# Around an Arginine: Nanobody Mutations Against a DUF4258 Domain

The most distinctive feature of this binding site is an arginine on a target helix, which the binder meets with acidic, polar and aromatic side chains at once. The target is a DUF4258 domain-containing protein from an Anaerolineales bacterium, and the binder is a nanobody of 124 residues. Structures and outcomes alike are computed: each effect is read from a modelled interface, and no experiment has confirmed any of them.

Target sequence: MTKINFELIREKVREGDYEISVHATERMRRRGITLDHVENAIISGEIIERDPRARPFPKCIFWGFTVPKGESIHVVCSITPKSKVVTVYFPEEDEWARDRYRAGEL

Starting nanobody sequence: DVQLVESGGGLVQPGGSLRLSCAYSGSTSSIDFVDWYRQAPGKERELVAGITRKRLTGADSTNYADSVKGRFTISRDSAKNTVYLQMNSLKPEDTAVYYCNAFVSRGGRGYDYWGQGTQVTVSS

Computed backbone of the complex, before any changes:
Amino acid sequence: MTKINFELIREKVREGDYEISVHATERMRRRGITLDHVENAIISGEIIERDPRARPFPKCIFWGFTVPKGESIHVVCSITPKSKVVTVYFPEEDEWARDRYRAGEL
Amino acid sequence: DVQLVESGGGLVQPGGSLRLSCAYSGSTSSIDFVDWYRQAPGKERELVAGITRKRLTGADSTNYADSVKGRFTISRDSAKNTVYLQMNSLKPEDTAVYYCNAFVSRGGRGYDYWGQGTQVTVSS
Repeated sequence: MTKINFELIREKVREGDYEISVHATERMRRRGITLDHVENAIISGEIIERDPRARPFPKCIFWGFTVPKGESIHVVCSITPKSKVVTVYFPEEDEWARDRYRAGEL
Repeated sequence: DVQLVESGGGLVQPGGSLRLSCAYSGSTSSIDFVDWYRQAPGKERELVAGITRKRLTGADSTNYADSVKGRFTISRDSAKNTVYLQMNSLKPEDTAVYYCNAFVSRGGRGYDYWGQGTQVTVSS
């Protein structure tokens, strides 16, 4: 039984073998989130959600922090057909508890 | 600060080609991406093409609006601090003011800088 290994996205980002969606770049502009923040969240952050059955492609959420301010950011990535940053955002309290749990699931 | 100057606009016949240049200056090592936008009269400004410099590797990634894929090519010459938009097979609907935008990392935040725009007119 084959499981999707979302950890492989980290290696793809280290190698520069990934894409950034137009939607993600627009979110980065609107929120002031930099590419350093995105790449660091994927390399060193925690995978807080895995959705191997997501459509159109399996995806996961990385949780990392801005520097120097230390603000939580979420980076959503898909893994097939190629590793791709799908969107980015600052987690909001009405959707996330403690920056990592879906609201209403605690 | 980053300053952007567009050039290369003009009048061209349908099916023709133009190359736009976006020269950037200032704190250029902090630029995450450079995008071309366009705005036709009475329409909203829209993304045309973008080029991203990945921070860990320095490699470039490109994106295009569906309406220009296969006709336009974005490229970067870092030695000249310039991003180019090669526009081939131009159509009347490509007529617009084209704007260069840079997204710049500074002090742990990203900021947009815009050029003044260059007019492209595709007409018989």

Residues are numbered sequentially along each chain, not by an antibody scheme. The arginine is the target's R29. In the starting model, the binder's D35 and D112 formed salt bridges with it, N101 hydrogen-bonded to it, and F33 and F103 packed against it. Around it, the binder's CDR2 reached the target's G16, Y18, D36 and E39, while CDR3 ran along G32 to T34. Each round below tested mutations on the current lead, which at first was the starting design.

## Round 1: S105N+G108D

Predicted affinity after S105N+G108D stood above that of the current lead, so both mutations were carried forward. Both positions are in CDR3. S105 had packed against the target's T34; N105 kept that contact and added a hydrogen bond to D36. G108 had only grazed H37, V67 and P68, and D108 stayed just as loosely placed, with K69 now also nearby. Asparagine's longer polar side chain may explain the new bond to D36, but the pair was tested together, so neither mutation can claim the gain.

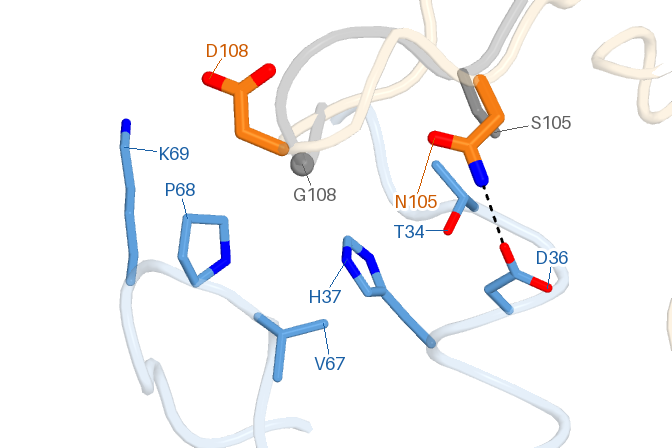
Close-up of S105N+G108D with the old side chains in gray, the new ones in orange and the target's T34, D36, H37, V67, P68 and K69 in blue. Here and below, any dashes link polar atoms that lie close in one sampled model; some don't hold up in repeat predictions, and the text doesn't count them.

## Round 2: F103W+D112Y

The predicted affinity of the F103W+D112Y variant, set against the current lead, came out far behind, and the lead stayed as it was. In CDR3, F103 had packed on the target's M28, R29, G32 and I33, while D112 had held R29 through a salt bridge. The model could place neither W103 nor Y112 with confidence, so no replacement contacts can be described. Tyrosine carries no charge to pair with R29, which may account for part of the loss; the tryptophan's share is unknown.

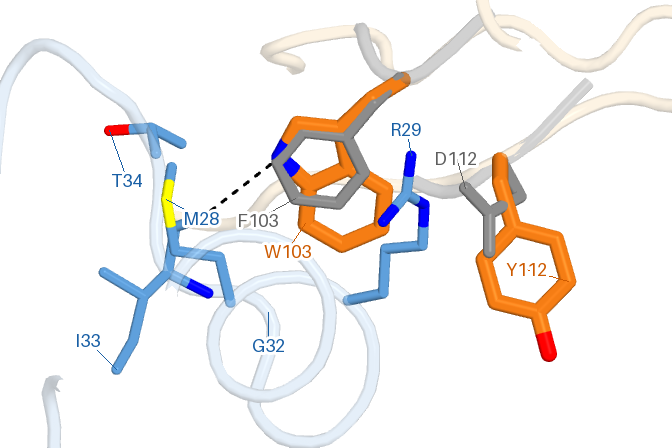
Close-up of F103W+D112Y beside the target's M28, R29, G32, I33 and T34.

## Round 3: K54V+G107P

Introducing K54V+G107P was predicted to lower binding to the target by a wide margin, so the lead was kept. K54, in CDR2, had packed on the target's G16 and Y18 and hydrogen-bonded to their backbone. V54 still packed there but made no hydrogen bond, as expected of a purely hydrocarbon side chain. In CDR3, P107 hovered near V67 and P68 much as G107 had. Nearby, R55 lost its packing on L35 and its backbone hydrogen bond to E39, and L56 lost V13. The missing lysine bonds are a plausible cause, though the proline was present too.

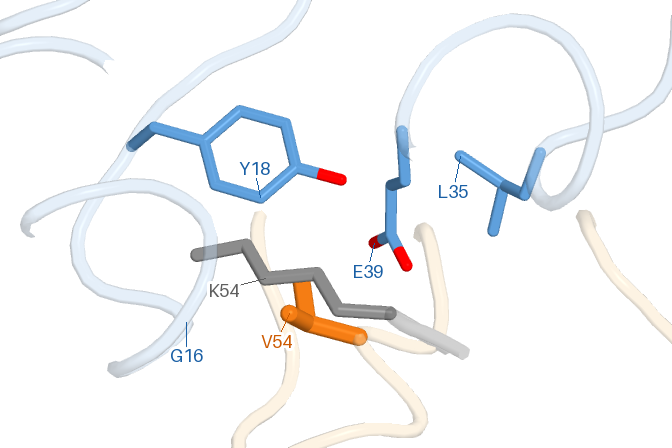
Close-up of K54V in CDR2, with the target's G16, Y18, L35 and E39.

## Round 4: L56F+G107S

According to the prediction, the L56F+G107S variant bound the target far worse than the current lead, which remained in place. L56, in CDR2, had packed on V13, E39 and I43 and made a backbone hydrogen bond to E39. F56 gave up all of these and packed on R14 instead, perhaps because the larger ring did not fit where leucine had. S107 kept only a faint contact with P68. Elsewhere in CDR3, D108 gained contacts with H37 and V67, while R109 lost its packing on G32 and its salt bridge with E71. The gains evidently did not compensate, and the two mutations cannot be separated.

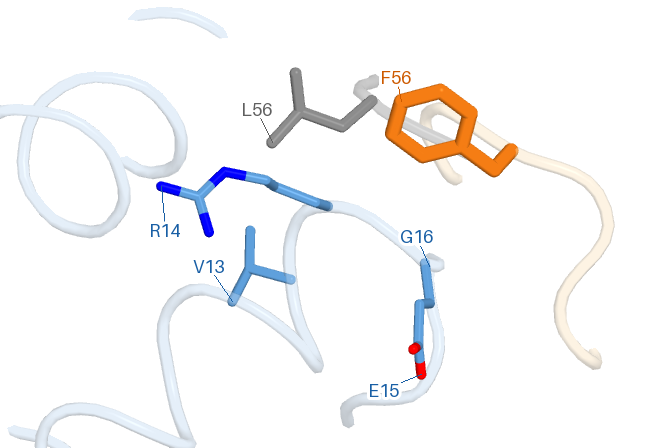
Close-up of L56F, with the old binder laid onto the new pose and the target's V13, R14, E15 and G16 drawn.

## Round 5: G110L

The G110L variant's predicted grip on the target was much looser than before, and the lead went unchanged. G110 lies in CDR3, where its backbone hydrogen-bonded with the backbone of the target's G32. The model gave L110 no reliable position. Glycine has no side chain, so a likely reason is that leucine's bulk was hard to accommodate where the two backbones met.

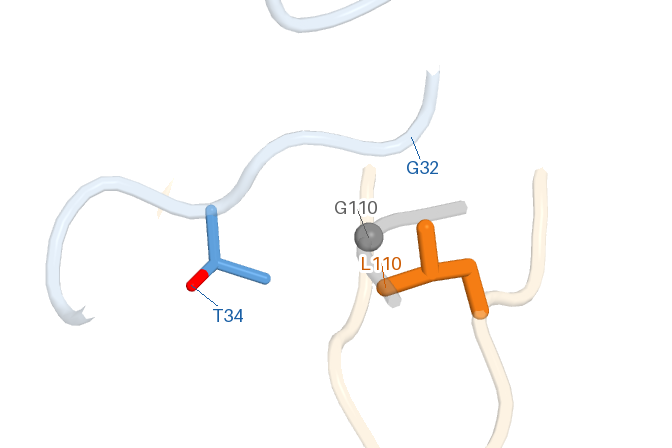
Close-up of G110L near the target's G32 and T34.

## Round 6: K54R+G110S

K54R+G110S was evaluated for its effect on binding to the target, and the predicted call was strongly unfavorable; the lead was retained. K54 had bonded to the backbone of G16 and Y18, and G110 to that of G32. Neither R54 nor S110 could be positioned confidently, so the contacts do not show which mutation did the harm. Arginine at least preserves lysine's positive charge, whereas serine, though small, adds a side chain where glycine had none.

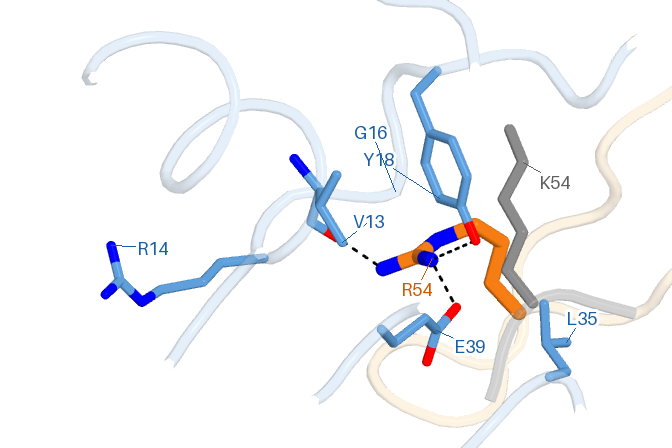
Close-up of K54R, with the target's V13, R14, G16, Y18, L35 and E39.

## Round 7: D32E+G107P

Predicted affinity after D32E+G107P stood below that of the current lead, which was kept. D32, in CDR1, had packed on the target's L35 and hydrogen-bonded to its backbone. E32 did the same, also reaching T34 and the backbone of D36, but this brought its negative charge close to that of D36. P107 touched V67 and P68 as lightly as glycine had. N63, in the framework, gained a hydrogen bond to the backbone of I20, while R109 lost its salt bridge with E71. That lost charge pair may be part of the cost, but the contacts give no clear verdict.

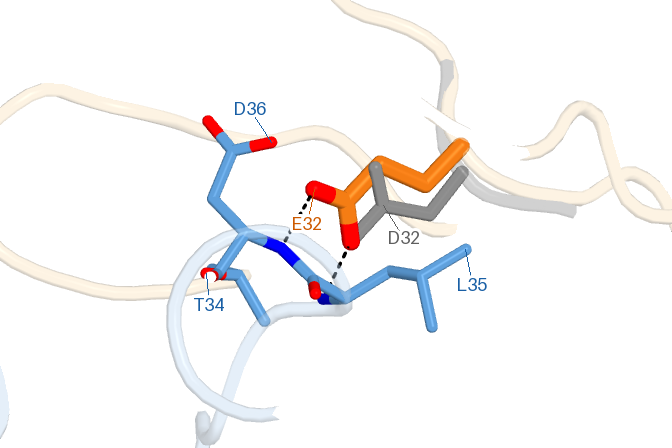
Close-up of D32E, with the target's T34, L35 and D36.

## Round 8: D32S+R55Y

The predicted affinity of the D32S+R55Y variant, set against the current lead, came out far behind, so neither mutation was kept. S32 made no lasting contact, losing the bond to L35's backbone. R55, in CDR2, had packed on L35 and D36, formed a salt bridge with D36 and made a backbone hydrogen bond to E39. Y55 kept the bond to E39 and the packing on D36, but an uncharged tyrosine cannot form the salt bridge. The whole pose shifted: T52 gained a hydrogen bond to R29, while F33 lost T25 and M28 and L56 lost V13. The lost charge pairing probably contributed, alongside whatever D32S cost.

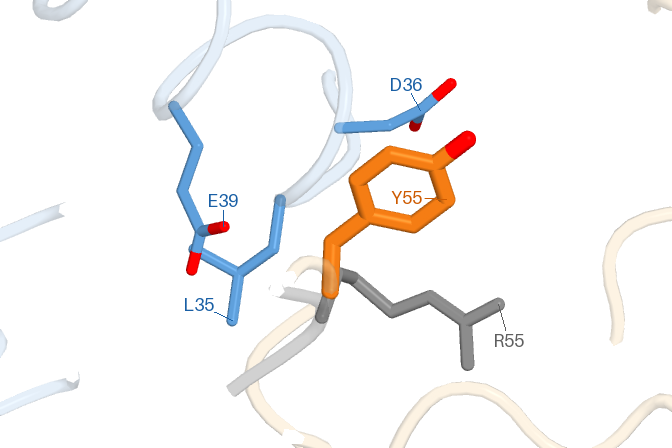
Close-up of R55Y, with the target's L35, D36 and E39.

## Round 9: D35N

Introducing D35N was predicted to raise binding to the target, and the variant became the current lead. D35, in CDR1, had formed a salt bridge with R29, whereas N35 only brushed T25 and R29. Giving up a salt bridge usually looks costly. Here, however, the neighboring framework residue Y37 gained a hydrogen bond to E26 and packing on both E26 and R29. Those new contacts may have outweighed the lost one, and with a single mutation the credit belongs to D35N.

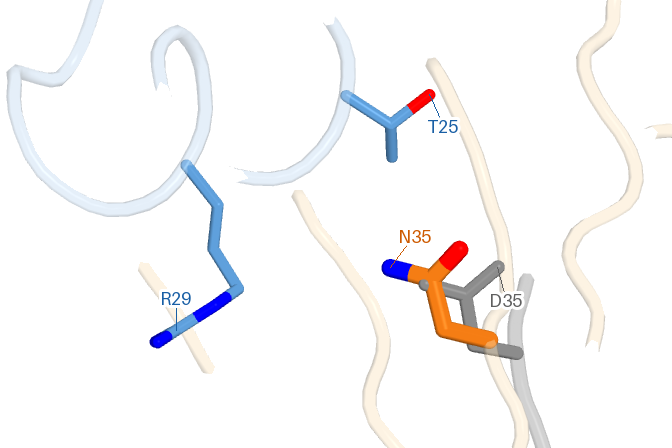
Close-up of D35N, with the target's T25 and R29.

## Round 10: D32T+N105T

According to the prediction, the D32T+N105T variant bound the target far worse than the current lead, which stood. T32 still packed on L35 but lost the hydrogen bond to its backbone. T105 still packed on T34 but lost the bond to D36. D108 gained packing on K69, while F33 let go of R29 and L56 of V13. Threonine is shorter than asparagine and lacks aspartate's charge, so the two missing hydrogen bonds are a reasonable explanation, though not one that can be divided between the positions.

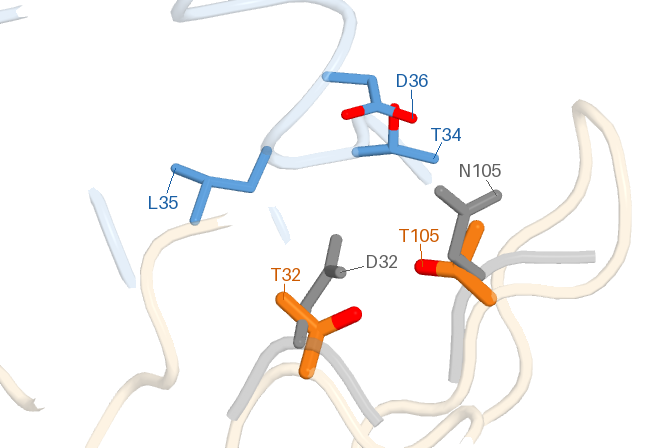
Close-up of D32T+N105T, with the target's T34, L35 and D36.

## Round 11: F33E+K54R

The F33E+K54R variant's predicted grip on the target was much looser than before, and the lead was left alone. F33, in CDR1, had packed on T25, M28 and R29, and K54 had held the backbone of G16 and Y18. The model settled on no dependable position for E33 or R54. A charged glutamate is a poor stand-in for an aromatic ring beside M28, which may explain much of the drop, but K54R was also present.

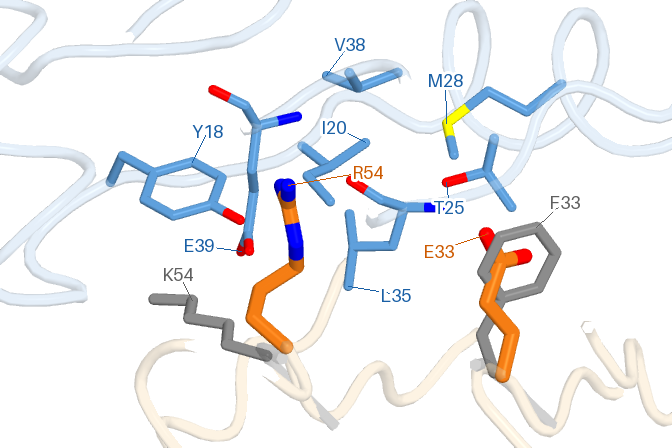
Close-up of F33E+K54R laid onto the earlier pose, with the target's Y18, I20, T25, M28, L35, V38 and E39.

## Round 12: D32Y+F33H

D32Y+F33H was evaluated for its effect on binding to the target, and the predicted call was strongly unfavorable; the lead held. Y32 packed on T34 and L35 but lost the hydrogen bond to L35's backbone. H33 kept only M28 of the three residues F33 had covered, and the pose shifted. Histidine's smaller, more polar ring may cover this patch less well, although the loss at position 32 came with it.

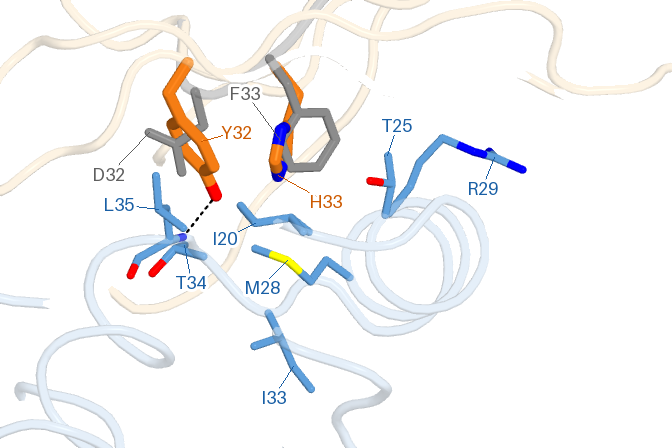
Close-up of D32Y+F33H, with the target's I20, T25, M28, R29, I33, T34 and L35.

## Round 13: G110L

Predicted affinity after G110L, now tested alongside N35, stood below that of the current lead, which was not replaced. This time L110 had a clear position, packing on G32, I33 and T34. The backbone hydrogen bond with G32 was gone, however, D32 no longer packed on L35, and F33 no longer packed on R29. The added greasy contact apparently did not repay those losses.

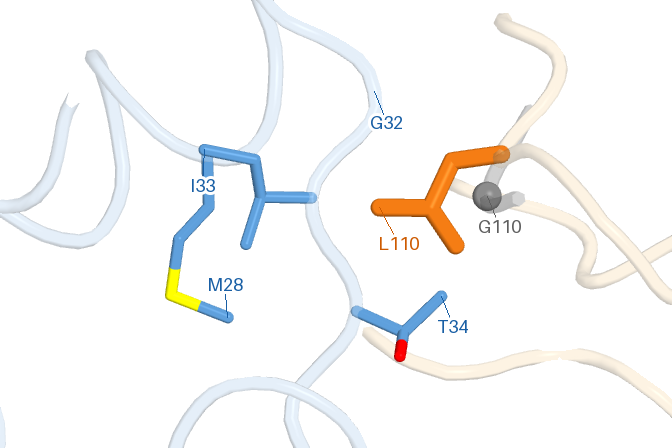
Close-up of G110L, with the target's M28, G32, I33 and T34.

## Round 14: D32E+K54R

The predicted affinity of the D32E+K54R variant, set against the current lead, came out about even, so the lead was not replaced. E32 packed on T34 and L35 and bonded to the backbone of L35 and D36, again with its charge close to D36's. R54 kept the hydrogen bonds to the backbone of G16 and Y18 but packed only on G16. F33 exchanged R29 for I20, and L56 lost V13 and its backbone bond to E39. Arginine shares lysine's charge and hydrogen-bonding ability, which fits the small net effect.

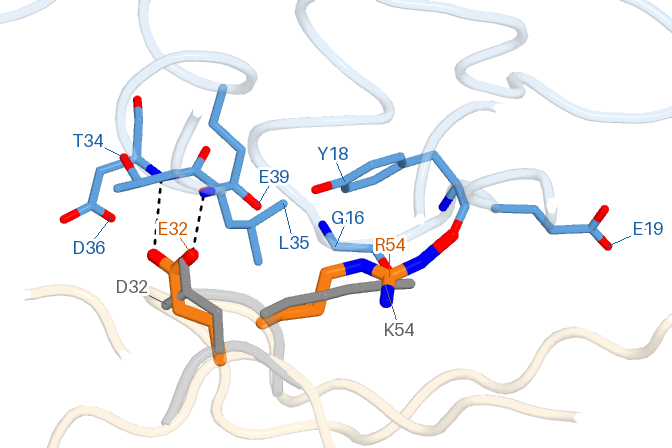
Close-up of D32E+K54R, with the target's G16, Y18, E19, T34, L35, D36 and E39.

## Round 15: N35K

Introducing N35K was predicted to lower binding to the target by a wide margin, and N35 stayed in the lead. K35 formed a salt bridge with E26, yet the pose shifted. Y37 lost its packing on R29, L47 in the framework lost T25, and T57 in CDR2 lost E15. Lysine's positive charge so near R29 may have been unwelcome; in any case, one new salt bridge did not offset the disruption.

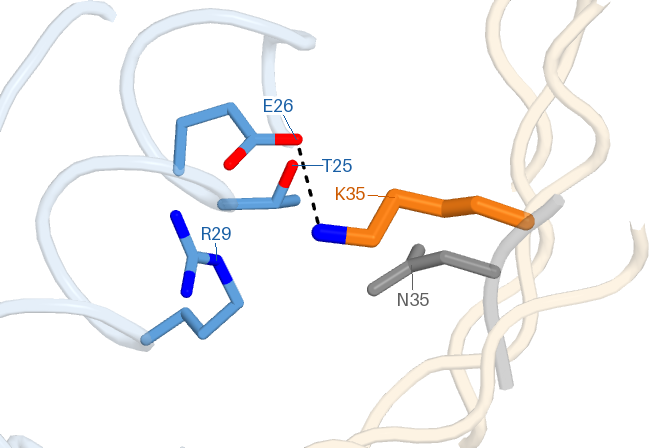
Close-up of N35K, with the target's T25, E26 and R29.

## Round 16: F33W+R109Y

According to the prediction, the F33W+R109Y variant bound the target better than the current lead and took its place. W33 packed on I20, T25 and M28, gaining I20 and releasing R29. R109, in CDR3, had packed only on G32; Y109 packed on G32, K69 and E71 and hydrogen-bonded to E71. D32 and F103 each gained packing on T34. Tyrosine can pack and hydrogen-bond at once, which suits this mixed patch, but the two mutations share the credit.

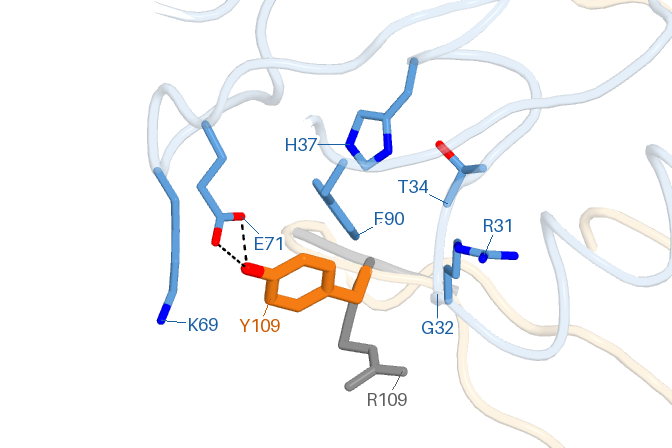
Close-up of R109Y, with the target's R31, G32, T34, H37, K69, E71 and F90.

## Round 17: D32E+G110L

The D32E+G110L variant's predicted grip on the target was looser than before, so the lead remained. E32 kept T34 but lost L35 and the hydrogen bond to its backbone. L110 packed on G32, I33 and T34 at the expense of the backbone bond with G32. T52 lost L35, F103 lost I33 and T34, and the binder's own K69 came close to the target's K84, placing like charges together. The lost hydrogen bonds are a likely factor.

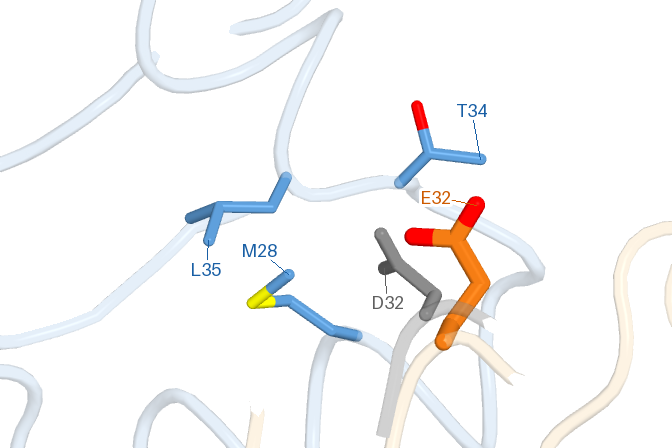
Close-up of D32E, with the target's M28, T34 and L35.

## Round 18: D32E+G107S

D32E+G107S was evaluated for its effect on binding to the target, and the predicted call was unfavorable; the lead was kept. E32 preserved D32's contacts with T34 and L35, and S107 still grazed V67, though no longer P68. The clearer changes were in the neighbors: W33 lost M28, T52 lost L35, and Y109 lost its hydrogen bond to E71. Those losses may explain the result, but the contacts do not show which mutation caused them.

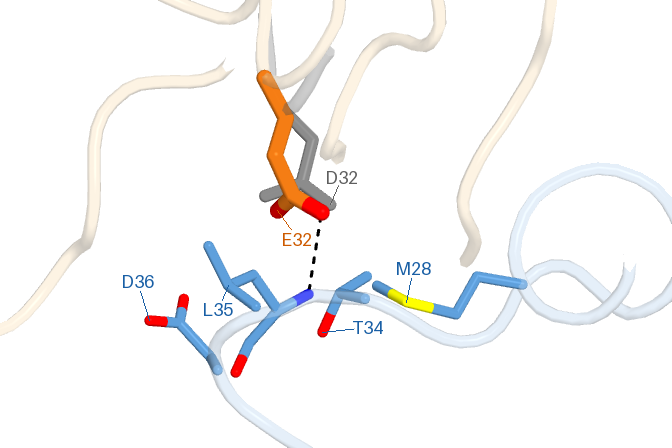
Close-up of D32E, with the target's M28, T34, L35 and D36.

## The Final Design

The overall best was the lead from round 16, which carries F33W, D35N, S105N, G108D and R109Y. Its predicted binding was far better than that of the starting design.

Final nanobody sequence: DVQLVESGGGLVQPGGSLRLSCAYSGSTSSIDWVNWYRQAPGKERELVAGITRKRLTGADSTNYADSVKGRFTISRDSAKNTVYLQMNSLKPEDTAVYYCNAFVNRGDYGYDYWGQGTQVTVSS

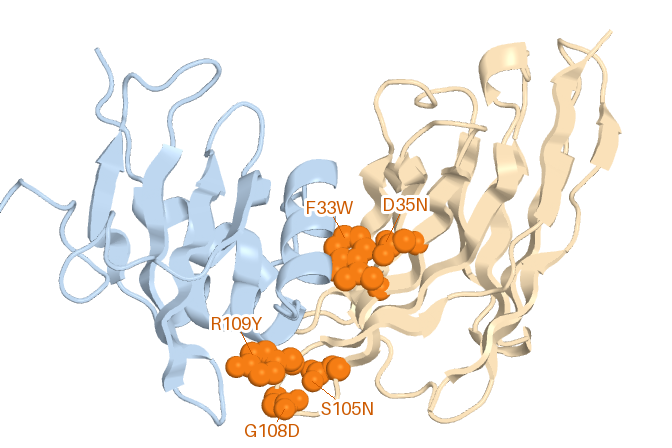
The whole final complex, with the target in pale blue, the binder in pale orange and the side chains that differ from the start shown as orange spheres.

## What This Target Wants from a Binder

The predictions favor a binder that surrounds R29 without relying on charge alone. Position 112 kept its aspartate, which pairs with R29; its only replacement, tyrosine, failed alongside F103W. Position 35 gives the cleanest lesson, because its mutations were tested alone: asparagine was favored over aspartate, and lysine was strongly disfavored. Position 33 calls for a large aromatic ring against T25 and M28. Tryptophan was part of a successful pair, while glutamate and histidine appeared only in poor ones.

Along the stretch from G32 to D36, the predictions favor glycine at 110, where its backbone meets that of G32. Leucine alone was worse in two different leads. Aspartate at 32 should stay for its bond to L35's backbone: serine, threonine and tyrosine all came in pairs that fell far behind, and glutamate never did better than break even. Asparagine at 105 adds a hydrogen bond to D36, and tyrosine at 109 suits K69 and E71, though both arrived with partners.

In CDR2, position 54 needs a long, positively charged side chain that can bond to the backbone of G16 and Y18. Lysine is the safer choice, since arginine broke even once and sat in two much weaker pairs. Arginine at 55 answers D36's charge, and leucine at 56 fits V13, E39 and I43 better than phenylalanine appeared to, though both positions were tested only in pairs. At 107, proline and serine never appeared in an improved design, but always had a partner, so keeping glycine is a cautious choice rather than a proven need.